The target is an HTH hxlR-type domain-containing protein from Bacteroidota.

Target sequence: MMQVTSKEQGALVVADVLEIIGGKWRGLILAKLCDGPKRFNELKLDLKKVTSSTLTKELRHLEELKMIERAVIQESPIIVEYRMTTHGASIKQLIYQIIEWGLEHRKKVIGEK

Starting minibinder sequence: SPTSAEKAEMLKEAARLISEGKYDDAADIFIDVADGVDDGNPDDRIIALFVSILALIIAVKRANQ

Modelled complex:
Amino acid sequence: MMQVTSKEQGALVVADVLEIIGGKWRGLILAKLCDGPKRFNELKLDLKKVTSSTLTKELRHLEELKMIERAVIQESPIIVEYRMTTHGASIKQLIYQIIEWGLEHRKKVIGEK
Amino acid sequence: SPTSAEKAEMLKEAARLISEGKYDDAADIFIDVADGVDDGNPDDRIIALFVSILALIIAVKRANQ
Repeated sequence: MMQVTSKEQGALVVADVLEIIGGKWRGLILAKLCDGPKRFNELKLDLKKVTSSTLTKELRHLEELKMIERAVIQESPIIVEYRMTTHGASIKQLIYQIIEWGLEHRKKVIGEK
Repeated sequence: SPTSAEKAEMLKEAARLISEGKYDDAADIFIDVADGVDDGNPDDRIIALFVSILALIIAVKRANQ
């Protein structure tokens, strides 16, 4: 567990997390990549309302944050995929902890098993 | 466009749909909420955070099938 040693450091860490998952489309992009790599047009179709311009910007930001990577998987014709990095995929552990805490809380409040 | 409070009510409906296993219906709500997020509005940034968390919960649940 990362140790937060001051209130100012805690605020900076929260701001860093919000830069990833507090953005308009970023969490949805990460969610779509959880089950494997996707091409740009697959992501665009999956997100329905996102414009190509916005999706390009969001993917670039997630690359800069090291959450995803862009890979050329074929050159004739050129095919590009986006996928979660190992670091990006680690966000799933946060989600597992949220679920686990909720299940334990429910047991204490409702008395299940 | 919806207010932050209206977006929060939409997310409550999405959470209910998730509990019923209606993941695609919930995902459509996430898209509508995300489309309406104003990145300059602090309340909308909180809304976007919860959209992200809920969408990732569905993705994790589907990946475990």

All structures and binding outcomes here are computed predictions, and none comes from an assay.

## Design 1: Ala59Tyr

Binder Ala59, in helix 3, rests against target Ala31 and Cys34. Judged against the starting design, the Ala59Tyr variant's predicted hold on the target is looser, so the start remains the current lead. Tyrosine keeps target Cys34 and reaches Lys92 but leaves Ala31, and contacts shift at binder Leu56, Ile57 and Val60. The ring probably crowds this stretch of helix.

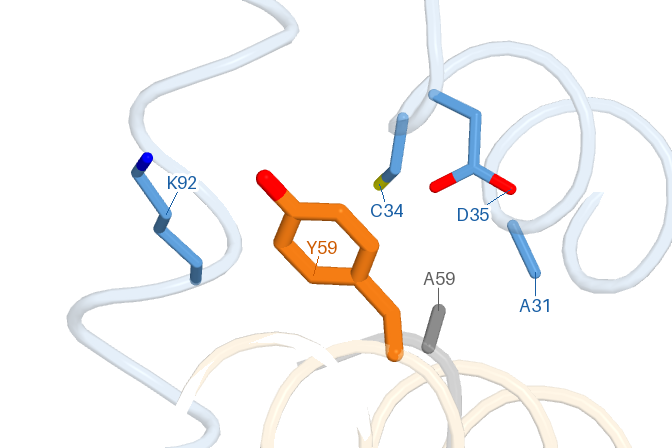
Ala59Tyr, with the old side chain in gray, the new one in orange, and target Ala31, Cys34, Asp35 and Lys92 in blue. Here and below, any dashes link polar atoms that lie close in one sampled model; the text follows the consensus of the predictions, so the two can differ.

## Design 2: Asp32Glu

Consider Asp32Glu, which lengthens a helix 2 side chain that forms a salt bridge with target Lys49. Relative to the current lead, predicted affinity is neither raised nor lowered, and Asp32 stays. Glutamate makes the same bridge, suggesting that charge matters more here than reach.

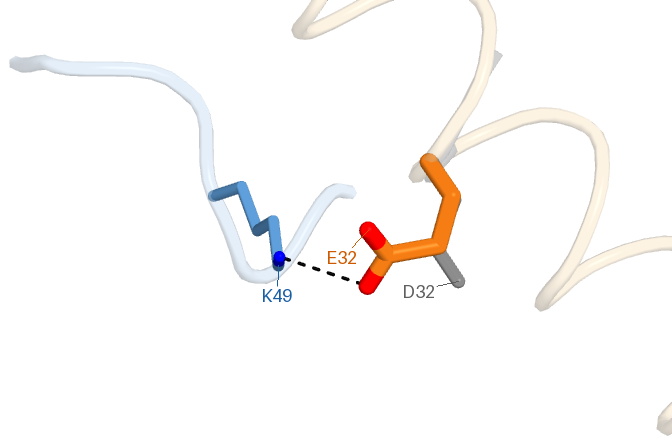
Asp32Glu beside target Lys49.

## Design 3: Arg45Thr

Binder Arg45, in helix 3, only grazes target Leu18 and Gly22. Swapped into the current lead, Arg45Thr does not appreciably alter predicted binding and is not kept. Threonine settles against target Gly22, a contact apparently too modest to matter.

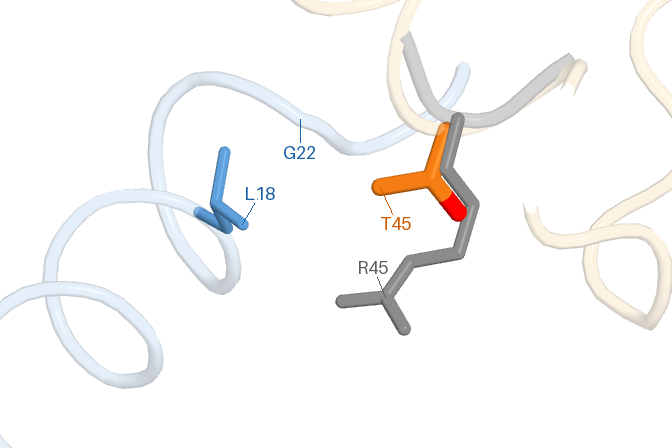
Arg45Thr with target Leu18 and Gly22.

## Design 4: Asp35Leu

Binder Asp35, in helix 2, lies against target Trp25 and Lys49 and makes a backbone hydrogen bond to target Lys24. The Asp35Leu variant's modelled hold is neither firmer nor looser than the current lead's, so aspartate stays. Leucine preserves the packing, while the hydrogen bond disappears, as does the contact of binder Ile57 with target Ile95. Those interactions may be dispensable, or the added hydrophobic surface may offset their loss.

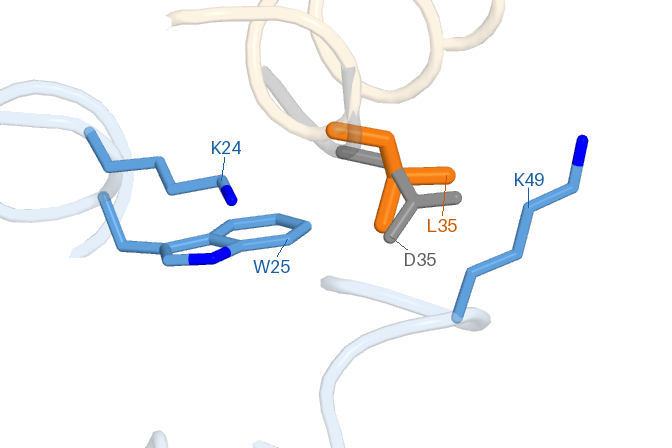
Asp35Leu with target Lys24, Trp25 and Lys49.

## Design 5: Asp39Tyr

Consider Asp39Tyr, at a binder loop position in faint contact with target Gly23 and Lys24. Relative to the current lead, computed affinity is lowered, and the substitution is dropped. The variant cannot be placed reliably on the target, so its contacts offer no explanation. The loop may favor a small acidic residue near the target's lysine.

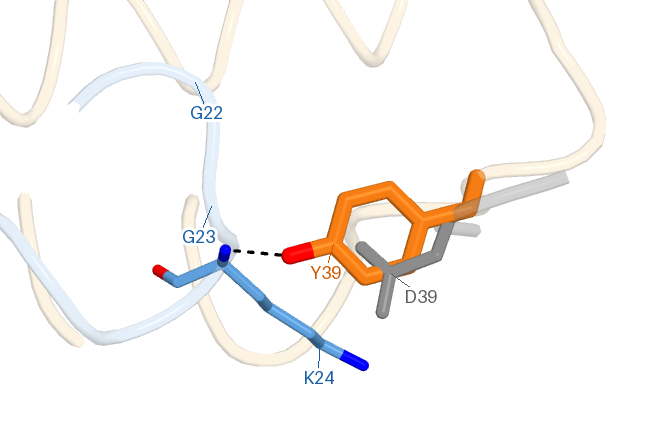
Asp39Tyr with target Gly22, Gly23 and Lys24.

## Design 6: Ser52Asp

Binder Ser52, in helix 3, sits against target Ile21 and hydrogen bonds to its backbone. Introduced into the current lead, Ser52Asp is predicted to impair binding and is set aside. The bound arrangement is too uncertain to interpret. Plausibly, aspartate puts a charge in a confined site while removing a hydroxyl that can donate a hydrogen bond.

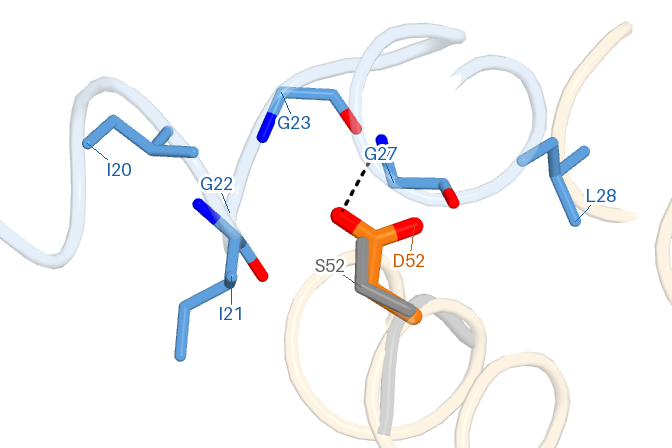
Ser52Asp with target Ile21, Gly22, Gly23, Gly27 and Leu28.

## Design 7: Phe30Leu

Binder Phe30, in helix 2, leans on target Leu28. Judged against the current lead, the Phe30Leu variant's predicted hold is firmer, and it becomes the new lead. Leucine itself hardly reaches target Leu28, but binder Ile31 and Ala55 now meet that residue. Removing the ring may let these neighbors seat more closely, enough to outweigh a new approach between two positive charges, binder Arg62 and target Lys32.

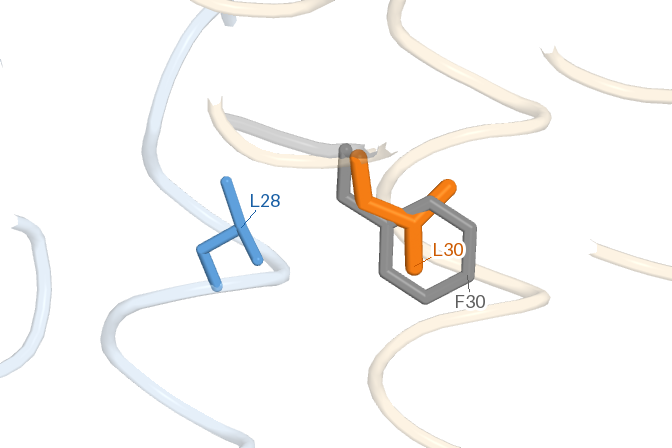
Phe30Leu beside target Leu28.

## Design 8: Asp32Tyr

Consider Asp32Tyr, which puts a neutral aromatic residue in place of the helix 2 partner of target Lys49. Expected affinity falls below that of the current lead, and Asp32 is retained. Tyrosine finds no lasting contact with the target. Since glutamate is tolerated here, the missing salt bridge is the likely cause.

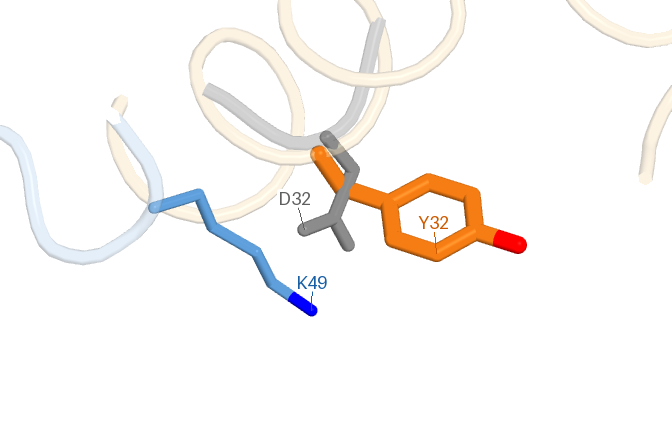
Asp32Tyr beside target Lys49.

## Design 9: Leu49Phe

Binder Leu49, in helix 3, meets target Leu18 and Ile21. Swapped into the current lead, Leu49Phe leaves predicted binding about the same and is not adopted. Phenylalanine touches the same hydrophobic residues, so its extra bulk seems to add nothing useful.

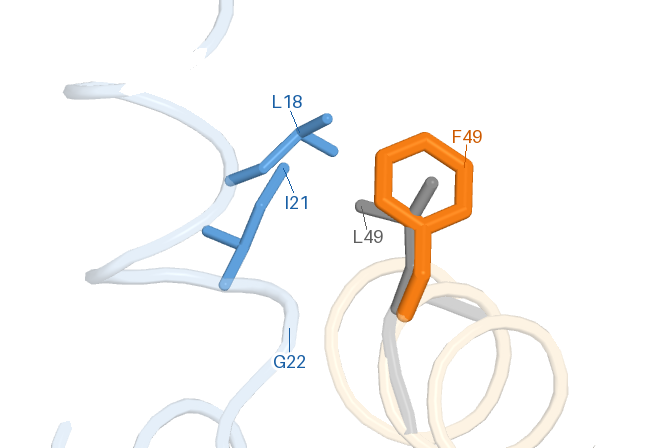
Leu49Phe with target Leu18, Ile21 and Gly22.

## Design 10: Ile57Thr

Binder Ile57, in helix 3, contacts target Ile95. Against the current lead, the Ile57Thr variant's computed hold is firmer, and the substitution is carried forward alongside Phe30Leu. Threonine only brushes target Ile95, and no new interaction appears. The contacts do not explain the gain.

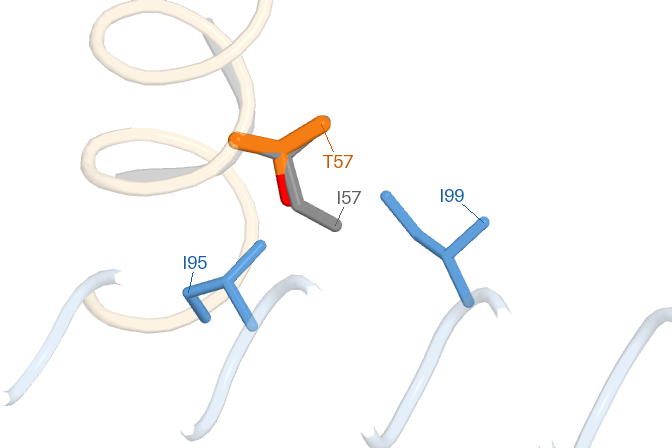
Ile57Thr with target Ile95 and Ile99.

## Design 11: Leu49Val

Consider Leu49Val, which shortens a helix 3 side chain that rests on target Ile21 in the current lead. Predicted affinity is raised, and this design takes over as lead. Valine keeps the contact with target Ile21, while binder Ala48 gains one with target Gly22. As phenylalanine brings no benefit, the site appears to accept several hydrophobic shapes, with a compact one perhaps letting the helix lie closer.

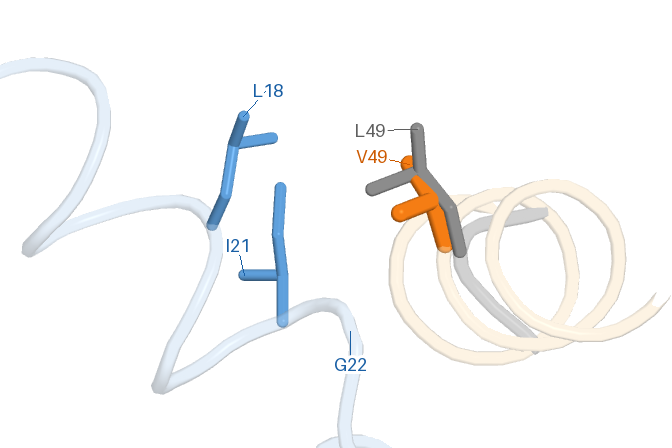
Leu49Val with target Leu18, Ile21 and Gly22.

## Design 12: Leu56Phe

Binder Leu56, in helix 3, nestles among target Leu30, Ala31, Ile91 and Ile95. Placed in the current lead, Leu56Phe severely impairs predicted binding and is rejected. The ring keeps those partners and adds target Gly27 and Cys34. However, binder Ser52 loses a hydrogen bond to the target Gly27 backbone, binder Ile31 parts from target Leu28, and binder Arg62 nears target Lys32. Phenylalanine probably overfills the pocket and displaces the surrounding interface.

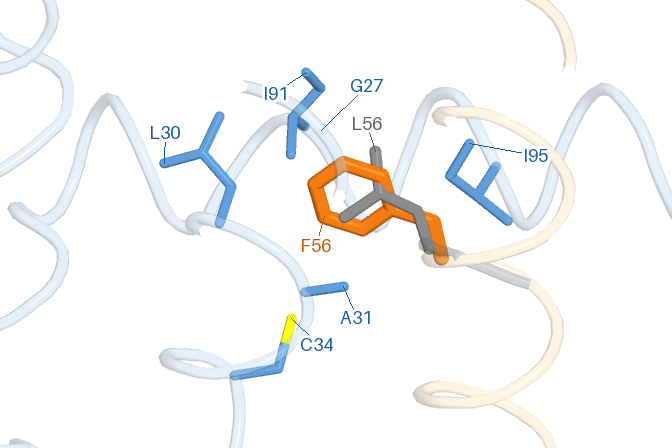
Leu56Phe with target Gly27, Leu30, Ala31, Cys34, Ile91 and Ile95.

## Design 13: Ala48Phe

Binder Ala48, in helix 3, lies against target Gly22. Judged against the current lead, the Ala48Phe variant's modelled hold is far looser, so alanine stays. The ring spreads across target Gly22, Gly23 and Lys24, and other contacts form, including a salt bridge from binder Asp39 to target Lys24. That lysine, though, loses its hydrogen bond with the binder Asp35 backbone and its packing with binder Val37. The bulk likely disturbs the fit around the target loop more than the new contacts can repay.

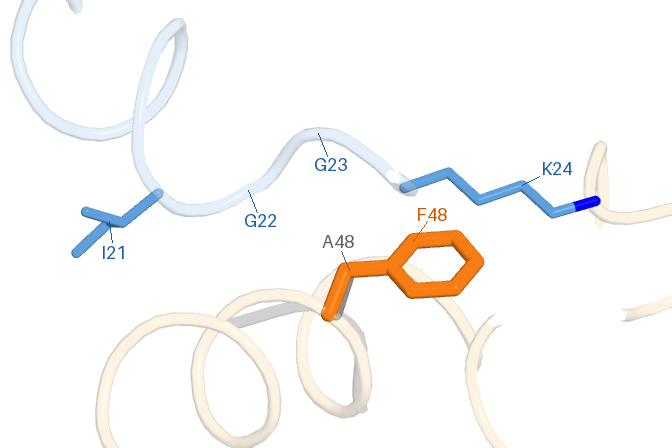
Ala48Phe with target Ile21, Gly22, Gly23 and Lys24.

## Design 14: Ala34Phe

Consider Ala34Phe, at a helix 2 position whose methyl group touches target Trp25. Relative to the current lead, predicted affinity is sharply lowered, and the design is discarded. No dependable model of the complex emerges, so a clash between the rigid ring and the target is only a possibility.

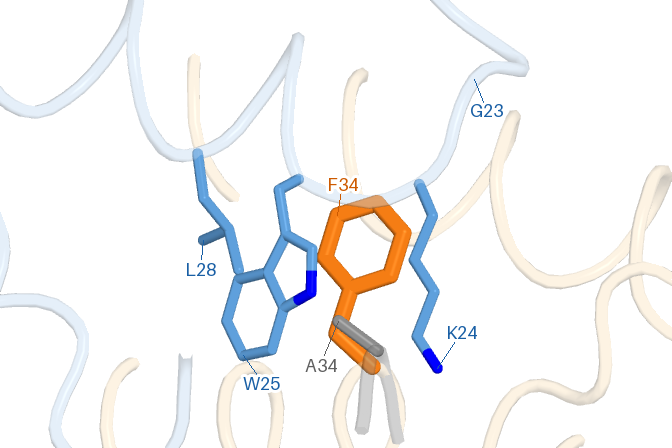
Ala34Phe with target Gly23, Lys24, Trp25 and Leu28.

## Design 15: Ala34Met

Ala34Met puts a long, unbranched side chain at the same binder position next to target Trp25. Swapped into the current lead, it makes no clear difference to computed binding and is not kept. Methionine reaches target Lys24, Trp25 and Leu28, and binder Asp39 also meets that lysine. A flexible chain can apparently adapt where phenylalanine cannot, though without net benefit.

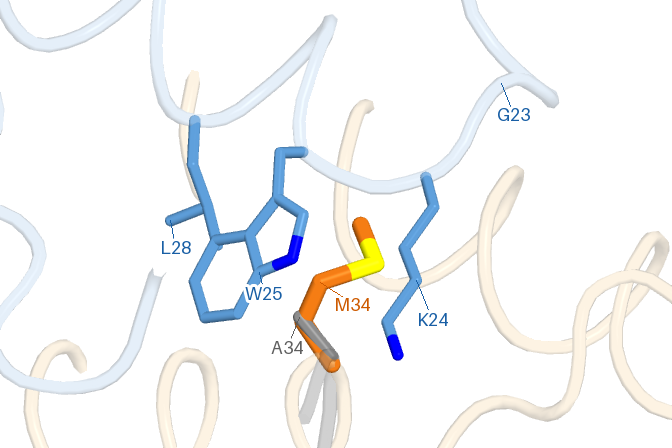
Ala34Met with target Gly23, Lys24, Trp25 and Leu28.

## Design 16: Ala26Gly

Binder Ala26, in helix 2, has no persistent contact with the target. The Ala26Gly variant's predicted hold is neither firmer nor looser than the current lead's, and alanine remains. Glycine makes no stable contact either, consistent with a position outside the interface.

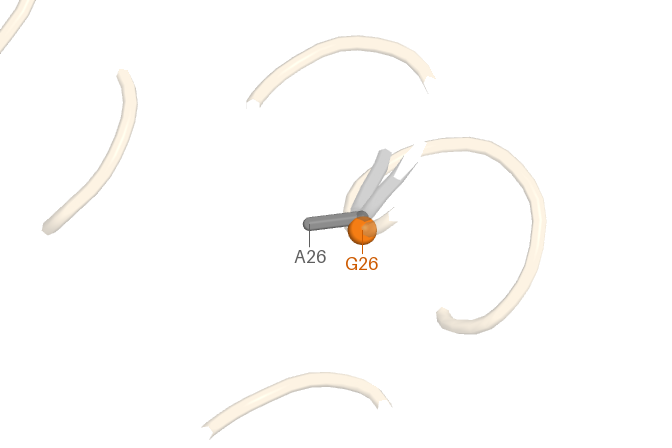
Ala26Gly, with no target residue near enough to be drawn.

## Design 17: Ala27Glu

Consider Ala27Glu, at the next position in helix 2, where alanine also lacks a regular partner on the target. Relative to the current lead, expected affinity is raised, and the substitution joins the lead. Glutamate forms a salt bridge with target Lys32, which probably accounts for the gain. Binder Arg62 also comes close to that lysine, and the added negative charge may soften their repulsion.

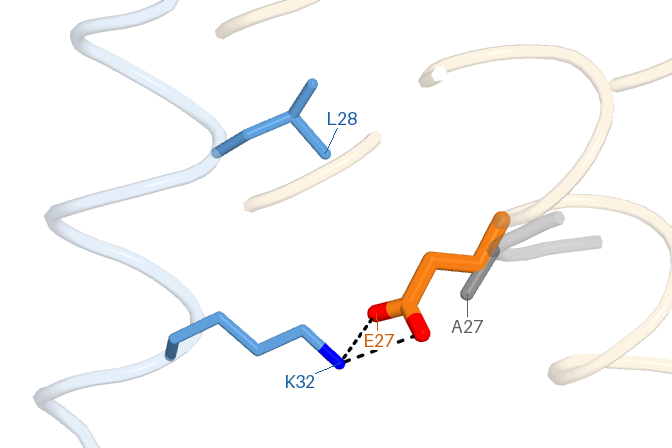
Ala27Glu with target Leu28 and Lys32.

## Design 18: Ala55Tyr

Binder Ala55, in helix 3, abuts target Leu28. Introduced into the current lead, Ala55Tyr greatly impairs modelled binding and is dropped. Tyrosine touches target Leu28, Ala31 and Lys32, but binder Ile31 loses its contact with target Leu28. The ring may act as a wedge where alanine lets both binder helices close around that leucine.

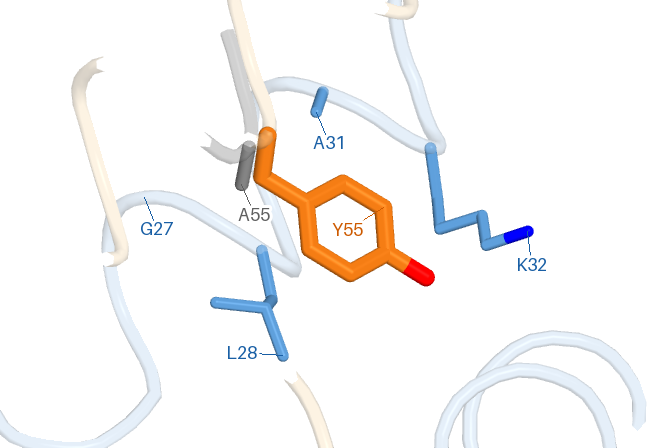
Ala55Tyr with target Gly27, Leu28, Ala31 and Lys32.

## Design 19: Ser52Asn

In the current lead, binder Ser52 touches target Ile21 and hydrogen bonds to the backbone of target Ile21 and Gly27. Judged against that lead, the Ser52Asn variant's predicted hold is looser, so serine stays. Asparagine keeps those bonds, adds one to the target Gly23 backbone and presses on target Gly27, while binder Ala48 reaches target Lys24. These contacts do not explain the decline. Since aspartate also fares worse, the site may be too tight for either larger side chain.

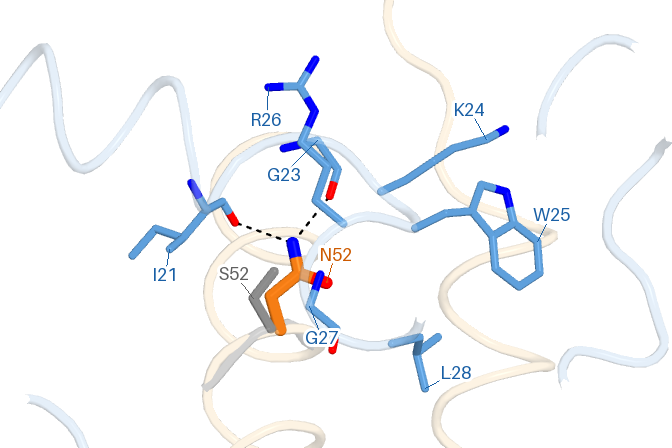
Ser52Asn with target Ile21, Gly23, Lys24 and Gly27.

## Overall best design

The best design is Design 17, carrying Ala27Glu+Phe30Leu+Leu49Val+Ile57Thr. Its predicted binding is far better than that of the start, and its interface is modelled with confidence.

Final minibinder sequence: SPTSAEKAEMLKEAARLISEGKYDDAEDILIDVADGVDDGNPDDRIIAVFVSILALTIAVKRANQ

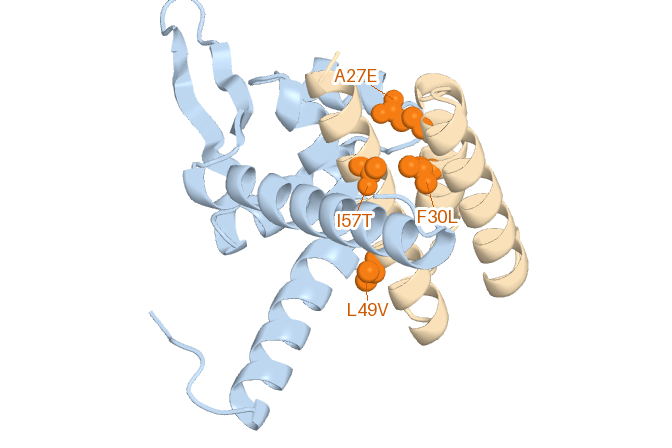
The whole final complex, with the target in pale blue, the binder in pale orange and the side chains that differ from the start as orange spheres.

## What this target wants from a binder

The predictions favor two closely seated helices with a hydrophobic center. From helix 2, binder Ile31 spans target Trp25, Leu28, Leu47, Lys48 and Lys49. From helix 3, binder Leu56 fills the pocket of target Leu30, Ala31, Ile91 and Ile95, and binder Val60 meets target Lys92, Ile95 and Tyr96. Binder Val51 adds contact with target Leu28, and binder Val37 holds target Lys24 through a backbone hydrogen bond. Of these binder positions only 56 is varied, so the roles of the others rest on the modelled structure alone.

Around that center, the predictions favor acidic residues facing the target's lysines: binder Glu27 with target Lys32, binder Asp28 with target Lys48, and aspartate or glutamate at binder position 32 with target Lys49. At binder position 52, serine's small hydroxyl suits the target backbone better than aspartate or asparagine.

Elsewhere on the binder, modest size is favored: leucine at 30, valine at 49, threonine at 57, and alanine at 48, 55 and 59, with alanine or methionine acceptable at 34. The main thing to avoid is added aromatic bulk, which lowers predicted affinity at binder positions 32, 39 and 59, lowers it greatly at 34, 48, 55 and 56, and is merely tolerated at 49. On this surface, the predictions favor side chains that leave their neighbors well seated over ones that simply touch more of the target.